Client: The target is an ABC transporter ATPase from Apibacter: MNNFSKLWVFQSRRFLSSEEKQDISYTISNFLKSWAAHGADLKSEFKIIKNKFIIISVDENQTKATGCSIDKLNQCIKHIDYKYQLDLLNRLWVSYQDDSGDIATVSMSSFKEKIKSAQITPDTYIYNLAISTSKEFEEKFKQPLKESWAKIYM

My starting minibinder is: QTVYERLLEERGEAIKAKDGELGKQFEAFVKRQAQQQGGQVLKDTPEEQAEQAKIIQQQFMHKVEQQQ

Predicted complex (target, then binder):
Amino acid sequence: MNNFSKLWVFQSRRFLSSEEKQDISYTISNFLKSWAAHGADLKSEFKIIKNKFIIISVDENQTKATGCSIDKLNQCIKHIDYKYQLDLLNRLWVSYQDDSGDIATVSMSSFKEKIKSAQITPDTYIYNLAISTSKEFEEKFKQPLKESWAKIYM
Amino acid sequence: QTVYERLLEERGEAIKAKDGELGKQFEAFVKRQAQQQGGQVLKDTPEEQAEQAKIIQQQFMHKVEQQQ
Repeated sequence: MNNFSKLWVFQSRRFLSSEEKQDISYTISNFLKSWAAHGADLKSEFKIIKNKFIIISVDENQTKATGCSIDKLNQCIKHIDYKYQLDLLNRLWVSYQDDSGDIATVSMSSFKEKIKSAQITPDTYIYNLAISTSKEFEEKFKQPLKESWAKIYM
Repeated sequence: QTVYERLLEERGEAIKAKDGELGKQFEAFVKRQAQQQGGQVLKDTPEEQAEQAKIIQQQFMHKVEQQQ
């Protein structure tokens, strides 16, 4: 996909197993085969990265996603969420890279507490779910706390 | 009323009054966040909704700051 492809990020509250990834990938692949707007297929793809983030992207050069088409994407995500209890539509969970290099996911209140206790420092990488293009994903999906959307909590 | 609708009413109008283009950007940003919630009936408490609104505002301001 090009740098200006539209992108939706869904975060699992927990790591996905290999079996879960296979089933989720099958489900999303089948959805994308028929995903359309205004009667035209959307040029779309997906990724599951770090066993934790589901990324959907659309090249809008020919056909743009609509509110209705995005509602259908959310229905697909809700189906996956119902099956596996991943909390994919909840935007209050915060993911960061811990001292071991693993991804930790915590509530906003726990995140603030970890900053106060210096378990999360200005150099800790924080994930940004508000990215909306492939360019933003490549450049800003993960930033140090001091440069991130969460820097106000320092 | 959703947290997104309230946020647009309370903050969106104030931003628009000061800077019409920034107000349009904020509205588009908030609507996109609402779409990713999928119209799901939220179980969030008033406290969680207030925190969500703060996060959305901060993410918007951060995106604007990063635009040079």

Consultant: Every structure and binding effect here is computed, not measured.

Client: Binder Arg32 touches target Leu7, Trp8 and Ser132, while Glu65 pairs with target Lys151. With phenylalanine in place of Arg32 and aspartate in place of Glu65, what would you anticipate?

Consultant: Essentially no predicted change, so the start remains our reference, the best design so far. Phe32 lies against target Lys6, Trp8 and Ser132. The shorter Asp65 loses the salt bridge, apparently tolerably.

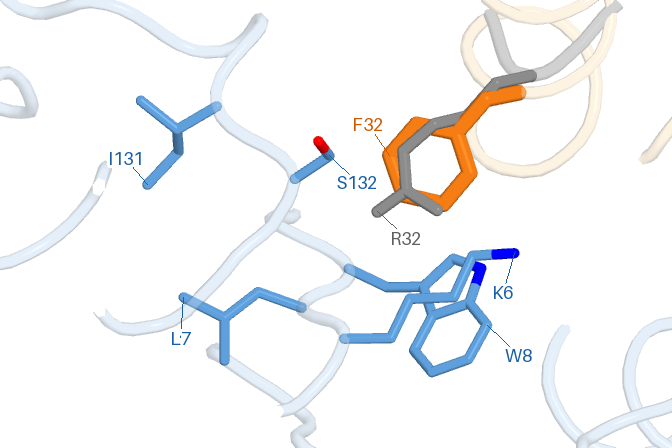
Phenylalanine (orange) in place of binder Arg32 (gray), with target Lys6, Trp8 and Ser132 (blue). Throughout, dashed lines are the polar contacts of just the one model drawn; the text goes by what most predictions agree on, which may be fewer bonds.

Client: Binder Gln37 grazes target Leu89 and Arg91, and Lys54 grazes target Tyr153. Would methionine in place of Gln37 and isoleucine in place of Lys54 help engagement?

Consultant: Yes, they should, and this variant becomes the reference. Met37 settles against target Arg91, while Ile54 stays peripheral. Methionine may suit arginine's hydrocarbon stem, though neither mutation is tested alone.

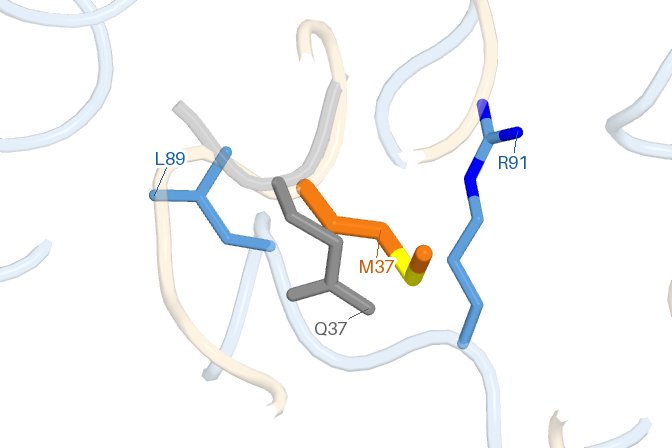
Methionine in place of binder Gln37, with target Leu89 and Arg91.

Client: Binder Gln36 contacts target Trp8 and Phe10 and hydrogen-bonds to Arg91 and the Val9 backbone; binder Gln40 touches target Leu89 and Asn90. Would arginine in place of Gln36 and tyrosine in place of Gln40 give me a better binder?

Consultant: No, a far worse one is predicted, with no reliable placement on the target. Arginine may not fit glutamine's hydrogen-bonding niche, but the tyrosine could also be responsible.

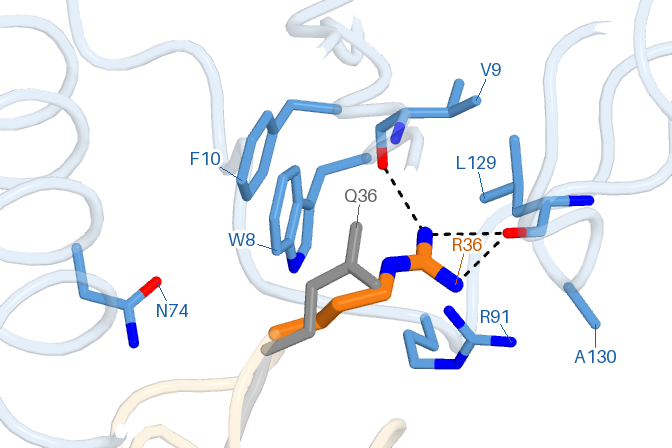
Arginine in place of binder Gln36, with target Trp8, Val9, Phe10 and Arg91.

Client: Binder Met37 touches target Arg91, and Gln58 target Ile152. Are arginine in place of Met37 and tyrosine in place of Gln58 deleterious?

Consultant: Yes, severely, by prediction. Arg37 still meets target Arg91, and Tyr58 reaches target Ile152 and Tyr153, but binder Glu51 loses its hydrogen bond to that tyrosine. Charge repulsion or crowding could be at work.

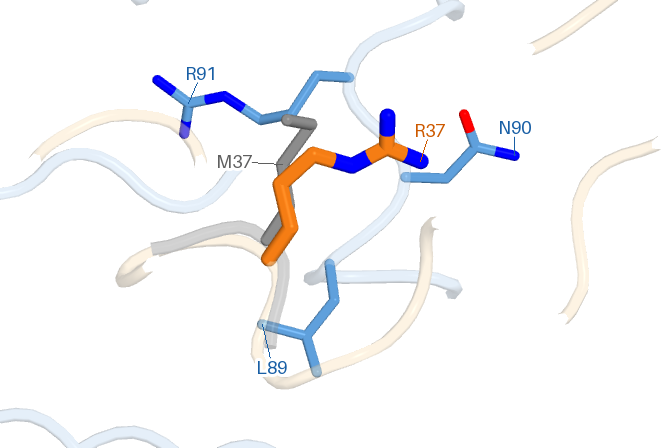
Arginine in place of binder Met37, with target Leu89, Asn90 and Arg91.

Client: Binder Gln40 rests on target Leu89 and Asn90, and Glu65 pairs with target Lys151. Do phenylalanine in place of Gln40 and isoleucine in place of Glu65 disrupt association?

Consultant: Yes, modelled association suffers greatly. Phe40 keeps the same neighbours, while Ile65 makes no lasting contact. Since losing that salt bridge is tolerated with aspartate, I suspect the ring or isoleucine itself.

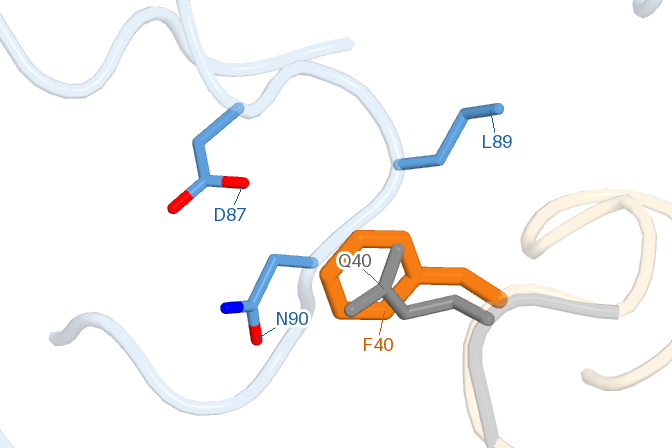
Phenylalanine in place of binder Gln40, with target Leu89 and Asn90.

Client: Binder Phe29 touches target Ala130. Binder Glu51 contacts target Leu92 and Met108, pairs with Lys112 and hydrogen-bonds to Tyr153. What would you anticipate from valine in place of Phe29 and isoleucine in place of Glu51?

Consultant: A steep predicted decline, with no dependable bound arrangement. Isoleucine cannot make glutamate's polar bonds, and valine has less reach than phenylalanine; either might matter.

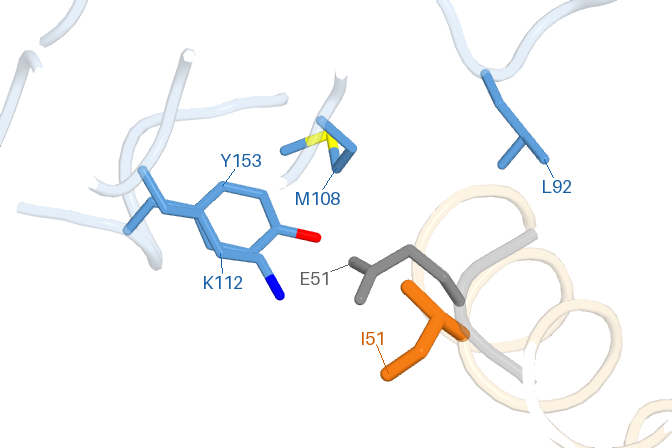
Isoleucine in place of binder Glu51, overlaid on the reference's pose, with target Met108, Lys112 and Tyr153.

Client: Binder His62 lies on target Ser148 and Trp149, hydrogen-bonding to Gln143 and the Glu147 backbone. Would asparagine in place of His62 help, with tryptophan in place of Glu51, target Lys112's partner?

Consultant: No, they should hinder engagement badly. Trp51 touches target Met108, Lys112 and Tyr153, and Asn62 keeps histidine's packing, but both positions lose their polar bonds. Packing alone seems a poor substitute.

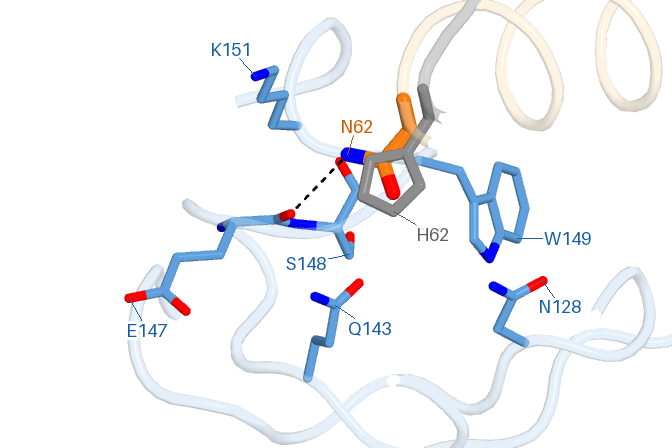
Asparagine in place of binder His62, with target Gln143, Glu147, Ser148 and Trp149.

Client: Binder Gln52 sits against target Arg91 and Leu92. Would ordering phenylalanine in place of Gln52 give me a better binder?

Consultant: No, an equivalent one is expected. Phe52 keeps only target Arg91, and binder Lys63 gains a hydrogen bond to target Ala130's backbone. The ring apparently adds little and is not kept.

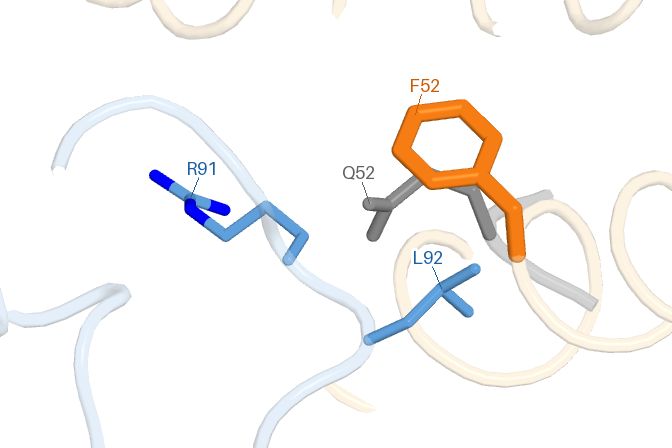
Phenylalanine in place of binder Gln52, with target Arg91 and Leu92.

Client: Binder Glu48 leans on target Leu92. Is phenylalanine in place of Glu48 deleterious?

Consultant: Yes, it is predicted to be. Phe48 still touches that leucine, but binder Glu51 loses its hydrogen bond to target Tyr153, suggesting that the ring disturbs its neighbour one helical turn away.

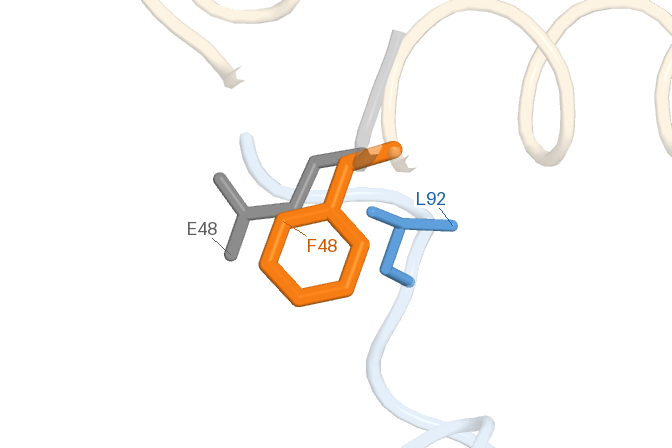
Phenylalanine in place of binder Glu48, with target Leu92.

Client: Binder Ile54 only brushes target Ile152 and Tyr153, while binder Gln58 contacts target Ile152. Do lysine in place of Ile54 and alanine in place of Gln58 disrupt association?

Consultant: No, computed association is promoted, making this the reference. The restored Lys54 lies along both target residues, and Ala58 retains the Ile152 contact. Small, helix-favoring alanine may make room for lysine's long stem.

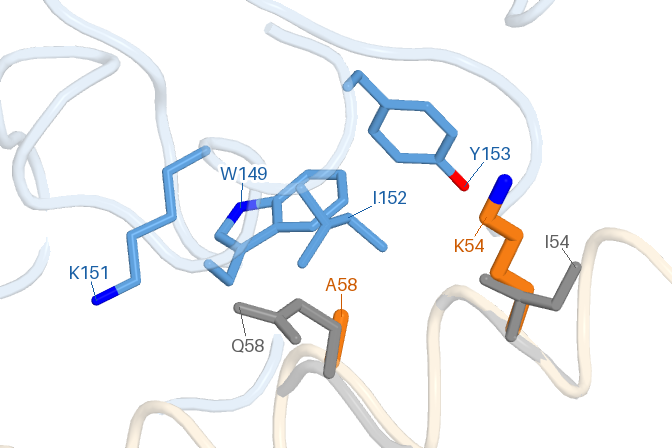
Alanine in place of binder Gln58 and lysine in place of Ile54, with target Ile152 and Tyr153.

Client: Binder Gln33 hydrogen-bonds to target Arg91. If you tried tyrosine in place of Gln33, what would you anticipate?

Consultant: Essentially no predicted change, so the reference stands. Tyr33 rests against that arginine, and binder Lys63 and Gln66 gain hydrogen bonds, perhaps offsetting the one lost.

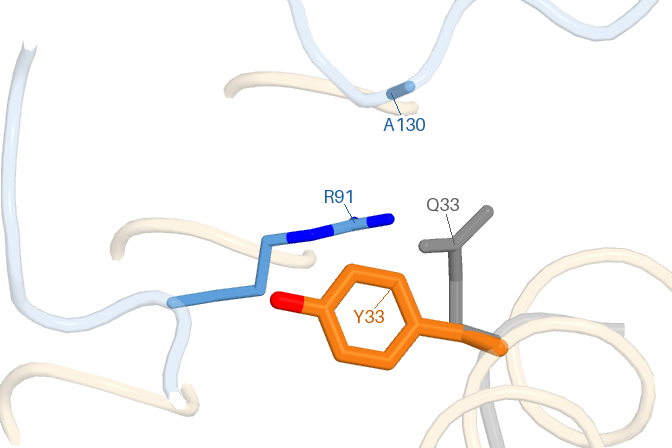
Tyrosine in place of binder Gln33, with target Arg91 and Ala130.

Client: Binder Glu51 still bonds with target Lys112 and Tyr153. Would you expect lysine in place of Glu51 to help?

Consultant: No, it should hinder engagement. Lys51 trades those partners for a hydrogen bond to target Ser109. A positive charge probably suits this spot poorly, beside the target's own lysine.

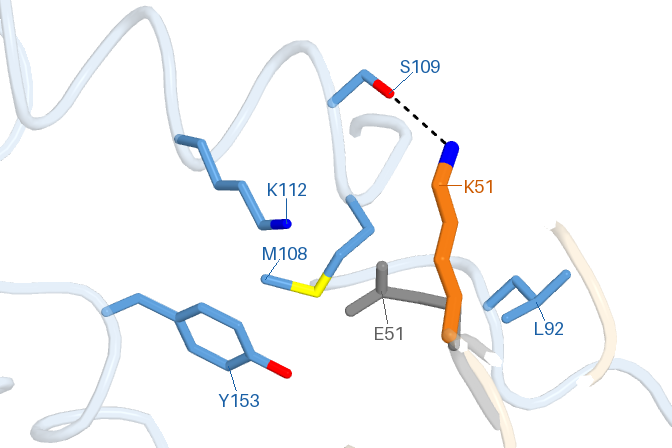
Lysine in place of binder Glu51, with target Ser109, Lys112 and Tyr153.

Client: Binder Ile55 nestles against target Met108 and Trp149. Would leucine in place of Ile55, with alanine in place of that same Glu51, give me a better binder?

Consultant: No, a worse one is predicted. Ala51 merely skims target Leu92, while Leu55 keeps target Trp149 but exchanges Met108 for Arg91. Losing glutamate's bonds is a plausible cause, though leucine may contribute.

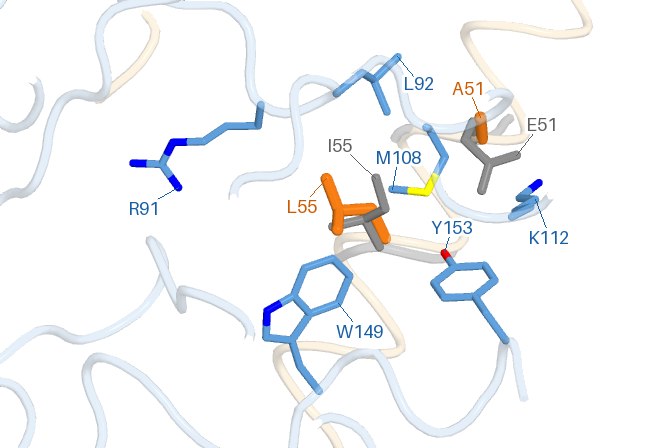
Leucine in place of binder Ile55 and alanine in place of Glu51, with target Met108, Lys112 and Trp149.

Client: Binder Thr45, in a loop, makes no lasting target contact. Is serine in place of Thr45 deleterious?

Consultant: No, it is predicted to be advantageous and joins the reference. Ser45 makes no lasting contact either, and binder Arg32 now sits near the like-charged target Lys6. The contacts don't explain the gain.

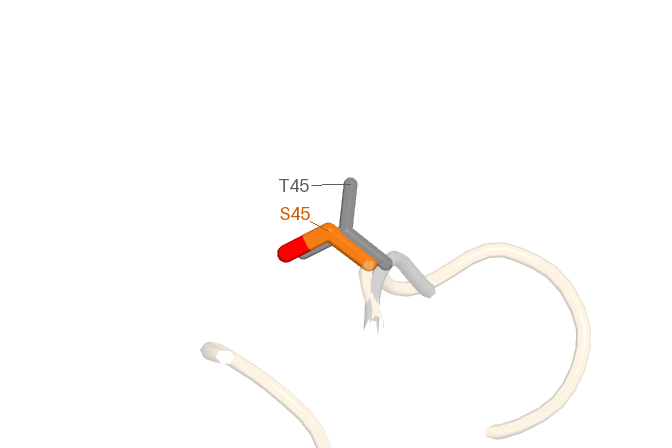
Serine in place of binder Thr45, with no target residue close enough to draw.

Client: Binder Met37 touches target Arg91, and Gly38's backbone hydrogen-bonds to target Lys78. Do leucine in place of Met37 and lysine in place of Gly38 disrupt association?

Consultant: Yes, in the model. Leu37 keeps the arginine contact and Lys38 pairs with target Asp71, but the Lys78 bond goes, as does binder Gln36's bond to target Val9. This loop may need glycine's backbone freedom.

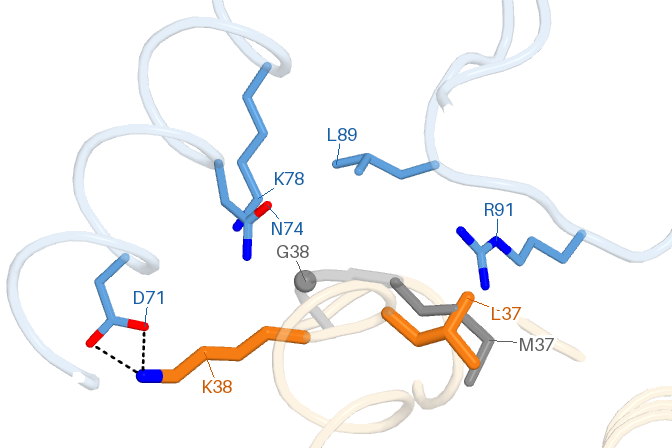
Leucine in place of binder Met37 and lysine in place of Gly38, with target Asp71, Lys78 and Arg91.

Client: Binder Arg32 sits near target Lys6, touches Ser132 and hydrogen-bonds to Leu7's backbone. What would you anticipate from glutamate in place of Arg32?

Consultant: Essentially no predicted change, so arginine stays. Glu32 forms a salt bridge with target Lys6 but gives up the other contacts, seemingly an even trade.

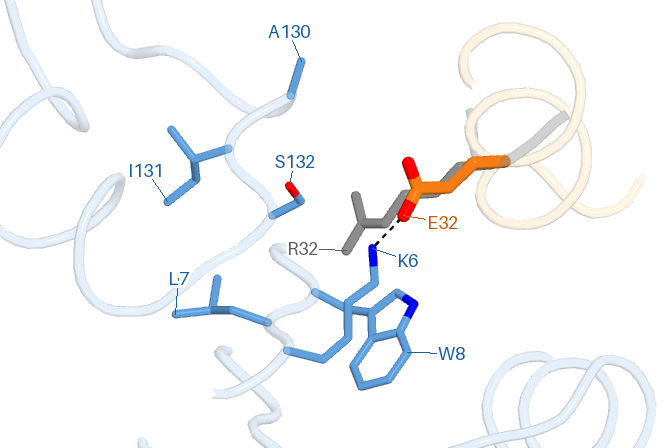
Glutamate in place of binder Arg32, with target Lys6, Leu7 and Ser132.

Client: Binder Gly38 bonds to target Lys78, and binder Lys63 to target Ser132 and Glu136. Would glutamate in place of Gly38 and leucine in place of Lys63 help?

Consultant: No, they should hinder engagement. Glu38 approaches the like-charged target Asp71, Leu63 scarcely reaches target Glu136, and binder Gln36 again loses target Val9. Either charge at position 38 may distort the loop, though Lys63's lost bonds could also count.

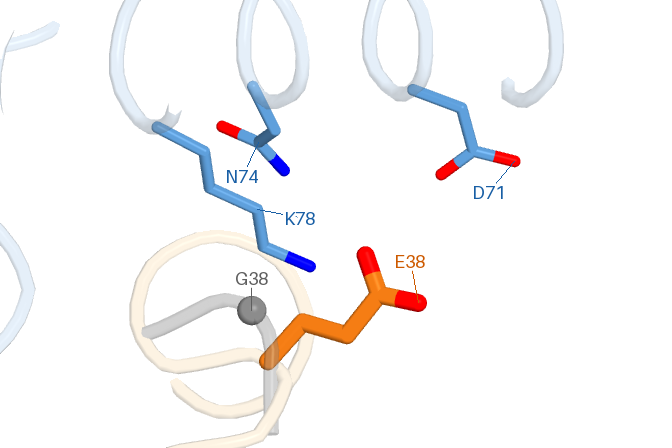
Glutamate in place of binder Gly38, with target Asp71, Asn74 and Lys78.

Client: Which design comes out best?

Consultant: The one carrying Met37, Ser45 and Ala58, predicted to be far better than the start, with a confidently modelled interface: QTVYERLLEERGEAIKAKDGELGKQFEAFVKRQAQQMGGQVLKDSPEEQAEQAKIIQAQFMHKVEQQQ

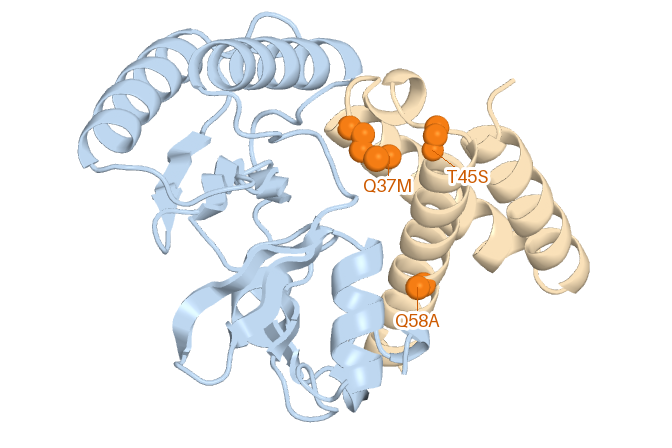
The final complex, with the target pale blue, the binder pale orange and side chains differing from the start as orange spheres.

Client: So what does this target want from a binder?

Consultant: The predictions favor glutamate at binder position 51, bonding to target Lys112 and Tyr153; every variant replacing it fares worse. Paired mutations suggest, less firmly, keeping the binder's hydrogen-bonding Gln36 and His62, flexible Gly38 and positive Lys63.

For packing, they favor Phe29 on target Ala130, Met37 on target Arg91, Ile55 against target Met108 and Trp149, and long Lys54 with small Ala58 beside target Ile152. Serine is preferred at binder position 45, while 32, 33 and 52 tolerate the changes tried.

They discourage an aromatic ring at 48, possibly also at 40 and 58, and trading the polar bonds of Glu51 for hydrophobic bulk.